# Side-chain swaps in a minibinder against a Sphingomonas PqqD family protein

Target, a PqqD family protein from unclassified Sphingomonas: MIDDHSIIRRRPDLITADVDGESIVLNSVTGTFYQLNASAARIWQLVESPQTLAAMVAHLTERFDVTAEQCRVDVLELIESLQGRGLVETA

Starting binder: RSREELLRLFERFVSALREYKAERRARRADRGEDRYLKPYIVEVPPDEVANPESIEPAFEALERRRR

Backbone model:
């Protein structure tokens, strides 16, 4: 279960390209390509280094007009999706 | 499929997507607003990877998924 203290990091063997604020990610093990919108790409950039859920939420609410409550729900949902796709793991 | 072939497909797809987005930006003029959008990730269908000219339908679908 992911909480505010969980540390999230990228799994190995992933290749990322930045495209006009969005990201394209290749999982070189599975051969699957993914497209992340601008907000997801920002989160993806943050987890280039291990990050907590709380730190990611703080970063986003500092830059965007979104409540911390809504942002946390959205970030958690994205992280769970990334985890289910084999792109991130908890440390 | 070899790692070299995957990287070649990745570079080709990324290049095509960059051209697509550059054309749209030039046509729309700079309307840029730095708004919060719900983050999402989608898998790129293999046919779009192999054939970049099919990007538009998936891309339009992504733009509509706001709500």

Every structure and outcome here comes from computer prediction, with nothing measured in a lab.

## K38H

What happens when the binder's loop residue Lys38 becomes histidine?

Prediction: Little change in binding is expected. Lysine forms salt bridges with the target's Asp74 and Glu77, while the shorter, mostly neutral histidine hydrogen-bonds to Asp74. Both use their backbone to bond to target Asn37, so the positive charge seems dispensable. The starting design remains the running best.

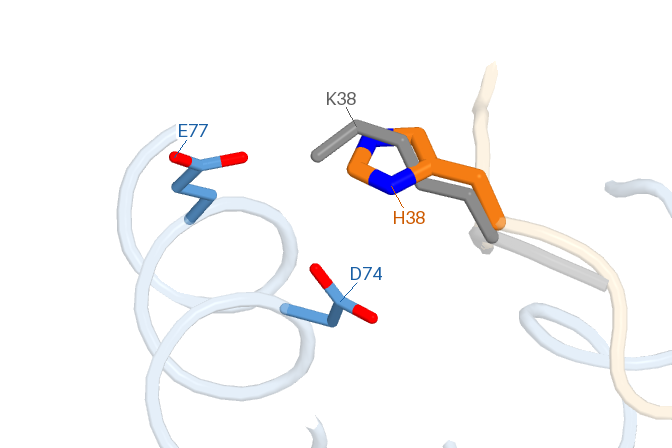
K38H near target Asp74 and Glu77, with the old side chain gray, the new one orange and target residues blue. Each close-up shows one of several predicted models, with close polar atoms joined by dashes; only those that persist from model to model count as bonds in the text.

## F13W+L17I

How does the binder's first helix fare with tryptophan at 13 and isoleucine at 17?

Prediction: The pair is expected to be neutral and is not kept. Trp13 retains phenylalanine's packing on target Ile24 and Phe33 and extends to Tyr34 and Gln35. Ile17, like leucine, rests on target Val19 and Ile24. The original side chains may already cover this hydrophobic patch well enough.

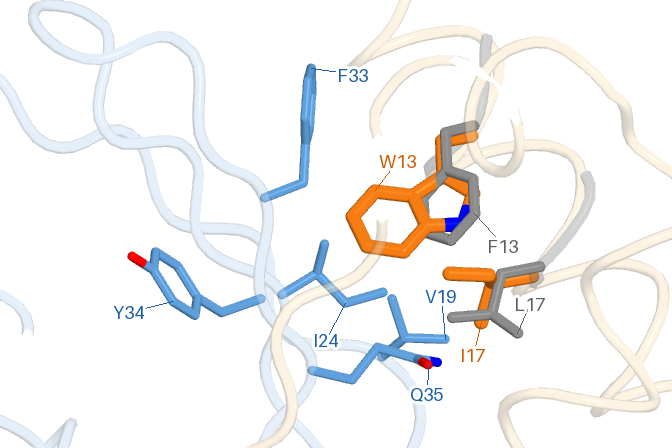
F13W+L17I with target Val19, Ile24, Phe33, Tyr34 and Gln35.

## K21R

Does it matter whether the first helix has lysine or arginine at 21?

Prediction: No real difference is expected, so lysine stays. Arginine preserves the salt bridge to target Glu22 and the packing on Val19, trading contact with Asp20 for a hydrogen bond to the Val19 backbone. The two long, positive side chains appear to do much the same job.

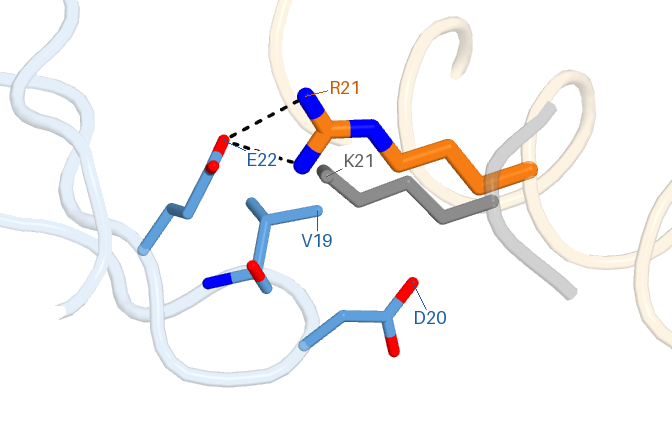
K21R beside target Val19, Asp20 and Glu22.

## L9D

What follows from replacing the binder's Leu9, in the first helix, with aspartate?

Prediction: Binding is expected to hold steady, and the swap is set aside. Both side chains only graze target Phe33. Burying a charge is usually costly, but this position probably lies far enough toward the rim to stay solvated.

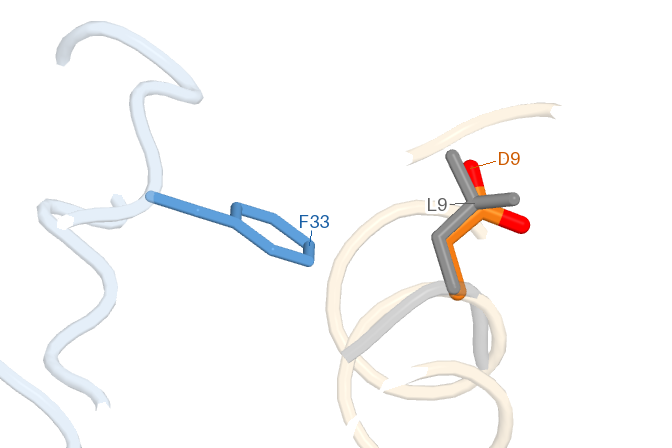
L9D next to target Phe33.

## L17I+L37W

What is the effect of pairing isoleucine at helix position 17 with tryptophan at loop position 37?

Prediction: This mutant is expected neither to help nor to hurt, and it is dropped. The binder's Leu37 offers only a backbone hydrogen bond to target Ser39. Tryptophan lies against target Ser39, Ile43, Leu60, Phe64, Val66, Cys71, Asp74 and Val75, and hydrogen-bonds to Asp74. However, binder Tyr36 loses its packing on target Phe64 and Val66, so one ring may simply replace another. Ile17 holds on to target Ile24 but loses Val19.

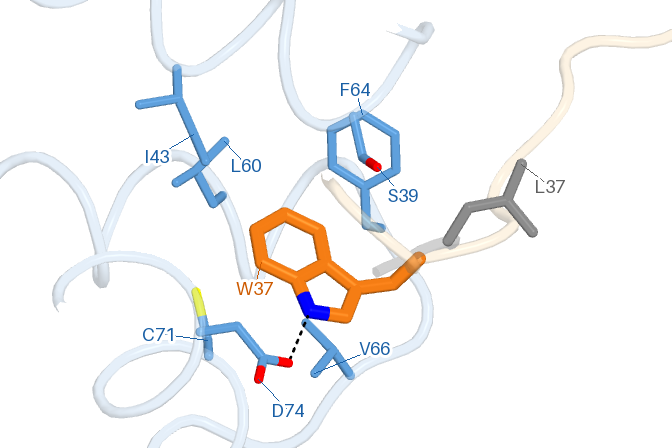
L37W among target Ser39, Ile43, Leu60, Phe64, Val66, Cys71 and Asp74.

## D34S

How does the design respond when the binder's loop residue Asp34 becomes serine?

Prediction: The expected effect is negligible, and aspartate stays. It brushes target Phe64, while serine brushes both Phe64 and Arg63. With such marginal contact, the charge probably counts for little.

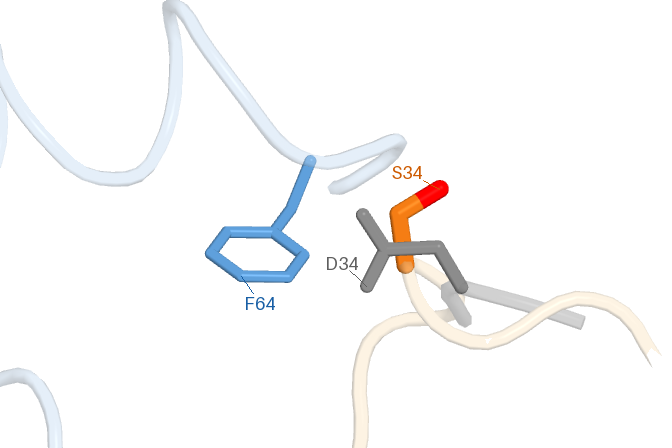
D34S near target Phe64.

## K21Q+I41R

What happens with glutamine at helix position 21 and arginine at strand position 41?

Prediction: The pair is expected to hurt badly and is discarded. The binder's Ile41 nestles among target Tyr34, Leu36, Leu78, Leu82 and Arg85. Arginine gives up the first three and, although it hydrogen-bonds to target Ser81, brings its positive charge close to Arg85. Gln21 meanwhile loses the salt bridge to target Glu22. A charged residue in a largely hydrophobic pocket is the likelier culprit, though this mutant cannot separate the swaps.

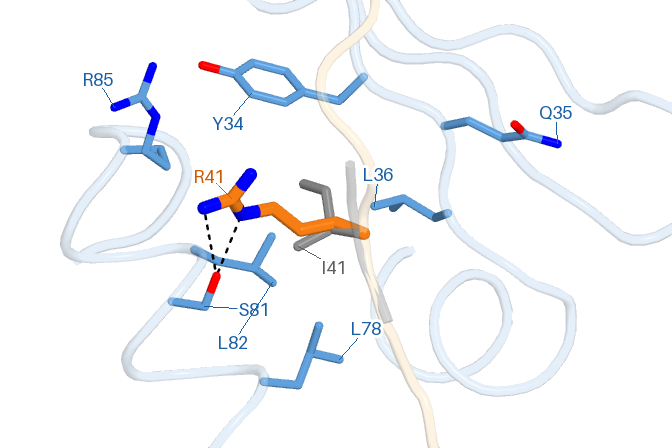
I41R with target Tyr34, Gln35, Leu36, Leu78, Ser81, Leu82 and Arg85.

## Y40V+P45S

What comes of changing two binder loop residues, Tyr40 to valine and Pro45 to serine?

Prediction: Together they are expected to help, and this mutant becomes the running best. Val40 keeps the backbone hydrogen bonds to target Asn37 but sheds tyrosine's packing against it. Neither residue at 45 makes lasting contact with the target. Elsewhere, binder Leu62 now reaches target Asn37, and binder Leu6 and Pro46 settle on target Phe33, while the first helix loses some contact with target Asp18, Val19 and Val25. The binder may seat itself better, but neither swap can be credited alone.

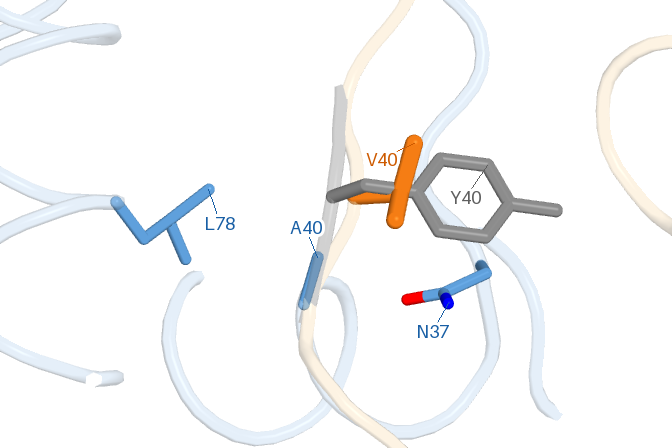
Y40V near target Asn37, Ala40 and Leu78.

## F13R+F59V

How does the running best respond to arginine at 13 in its first helix and valine at 59 in its third?

Prediction: Binding is expected to stay level, so both phenylalanines remain. Arg13 loses target Phe33 but still packs on Ile24 and adds a hydrogen bond to Gln35. Val59 gives up phenylalanine's contact with target Gln35 and only skims Glu22. Arginine's long stem and polar tip may make up for the missing rings.

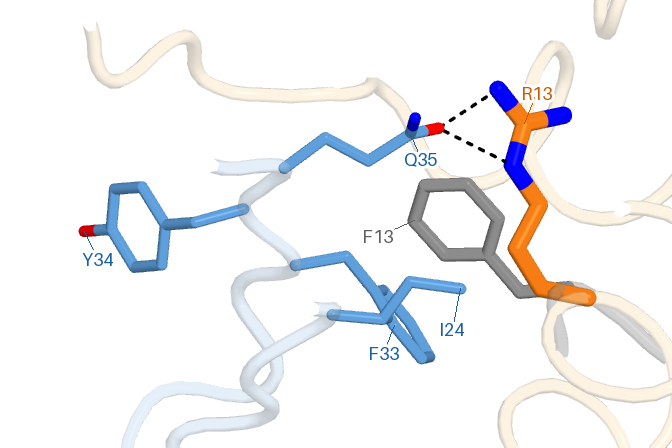
F13R with target Ile24, Phe33, Tyr34 and Gln35.

## E43A+L62I

What do alanine at strand position 43 and isoleucine at 62, in the third helix, do?

Prediction: No net effect is expected, and neither is carried forward. Ala43 keeps glutamate's contact with target Tyr34 but no longer reaches Thr32. Ile62 packs on target Gln35 and Asn37, as leucine does, and adds Leu36. A hydrophobic side chain of equal size seems to fill the same role.

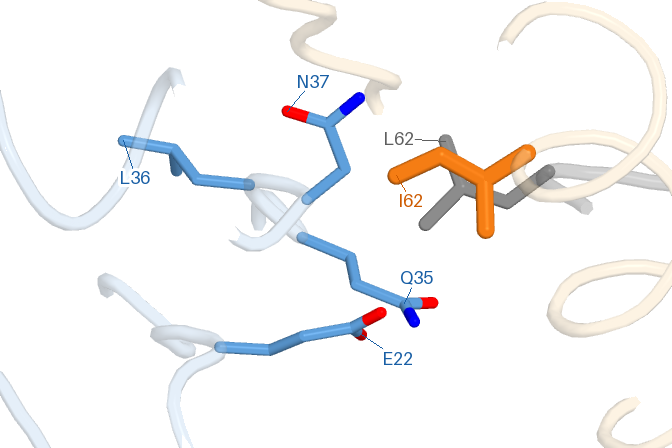
L62I beside target Glu22, Gln35, Leu36 and Asn37.

## V42L

What if the binder's strand residue Val42 grows into leucine?

Prediction: The swap is expected to be neutral, and valine stays. Either residue pairs with target Gln35 through backbone hydrogen bonding, which presumably leaves little for the side chain to decide.

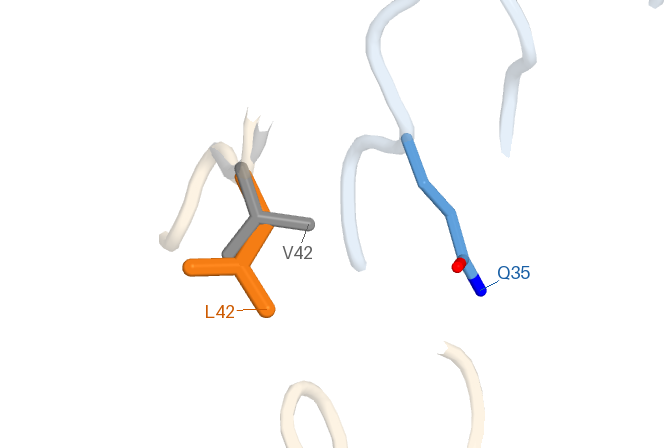
V42L opposite target Gln35.

## Y36G

What happens when the binder's loop residue Tyr36 becomes glycine?

Prediction: Binding is expected to be essentially unchanged, and tyrosine is retained. Its ring lies on target Phe64, Val66 and Asp74 and hydrogen-bonds to Asp74, whereas glycine makes no stable contact. The contacts do not explain why this loss costs so little, but the patch appears optional.

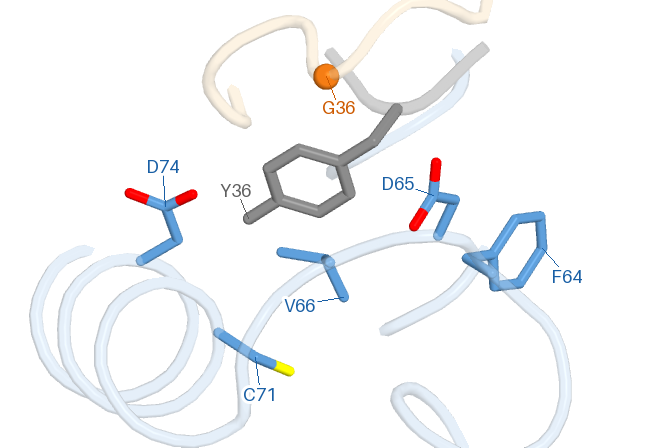
Y36G near target Phe64, Asp65, Val66, Cys71 and Asp74.

## K21Q

What does glutamine at helix position 21 do on its own?

Prediction: It is expected to make little difference and is not kept. Glutamine still packs on target Asp20 and replaces lysine's salt bridge to Glu22 with a hydrogen bond. This points to I41R as the main cause of the predicted loss in K21Q+I41R, although the surrounding design has since changed.

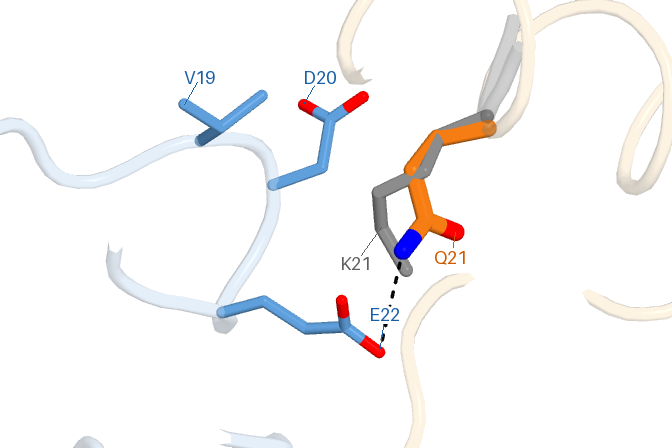
K21Q beside target Val19, Asp20 and Glu22.

## R66D

What is the effect of reversing the charge at 66, in the binder's third helix?

Prediction: Aspartate is expected to help, and it joins the running best. Arg66 makes only glancing contact with target Asn37, while Asp66 hydrogen-bonds to it. The short carboxylate is a good acceptor for asparagine's amide, and this bond plausibly outweighs the nearby negative charge of target Glu22.

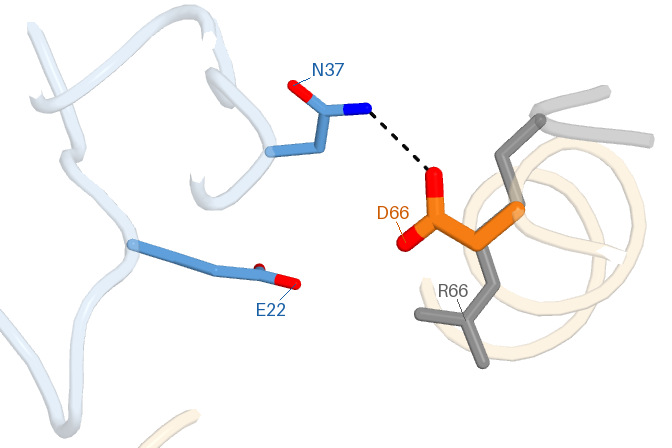
R66D with target Glu22 and Asn37.

## D34P

How does the binder's loop fare with proline in place of Asp34?

Prediction: No appreciable change is expected, so aspartate remains. Proline restricts the backbone and removes a charge, yet like aspartate it scarcely reaches target Phe64. As with serine, this peripheral position seems permissive.

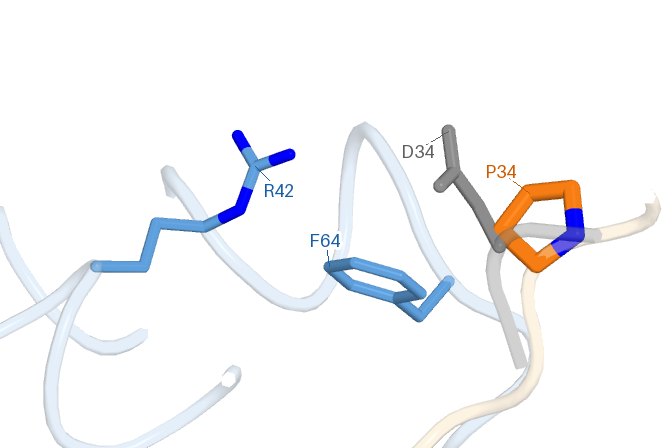
D34P near target Arg42 and Phe64.

## L62A

What follows from changing the binder's Leu62, in the third helix, to alanine?

Prediction: This swap is expected to hurt severely and is rejected. Leucine packs on target Gln35 and Asn37, but alanine makes no steady contact. The first helix also rearranges its contacts: binder Leu6 and Leu9 leave target Phe33, and binder Lys21 stops packing on target Glu22. Since isoleucine is tolerated at 62, hydrophobic bulk probably matters here, perhaps by bracing the binder against the target's strand.

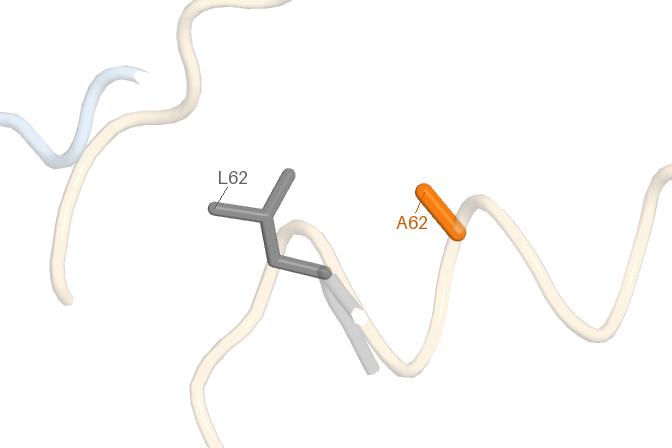
L62A, with the old binder laid onto the new pose and no target residue close enough to be drawn.

## What the predictions favor for this target

The best design overall carries Y40V+P45S+R66D and is expected to bind much better than the start.

Final binder: RSREELLRLFERFVSALREYKAERRARRADRGEDRYLKPVIVEVSPDEVANPESIEPAFEALERRDR

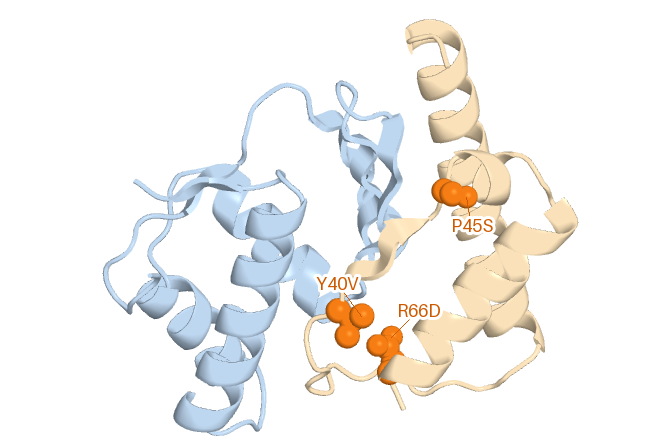
The final complex, with the target pale blue, the binder pale orange and side chains that differ from the start as orange spheres.

The predictions favor a binder that pairs its backbone with the target's strand, with binder Val40, Val42 and Val44 hydrogen-bonding to target Asn37, Gln35 and Phe33. Alongside, binder position 41 appears to need a hydrophobic side chain such as isoleucine against target Tyr34, Leu36 and Leu78.

In the third helix, the predictions favor leucine or isoleucine at 62, against target Gln35 and Asn37, and aspartate at 66 to hydrogen-bond to Asn37. Valine at 40 and serine at 45 are supported only as a pair.

The first helix covers the target's hydrophobic face around Ala17, Val19, Ile24 and Phe33, using binder Leu6, Phe10, Phe13, Val14 and Leu17. Of these, only 13 and 17 are varied, and both accept other sizeable side chains. Binder positions 9, 21, 34, 36 and 38 also tolerate the swaps tried, and extra contacts from tryptophan at 13 or 37 bring no predicted gain in the pairs tested.

The changes to avoid are a side chain as small as alanine at binder position 62 and, most likely, a positive charge at 41, next to the target's Arg85.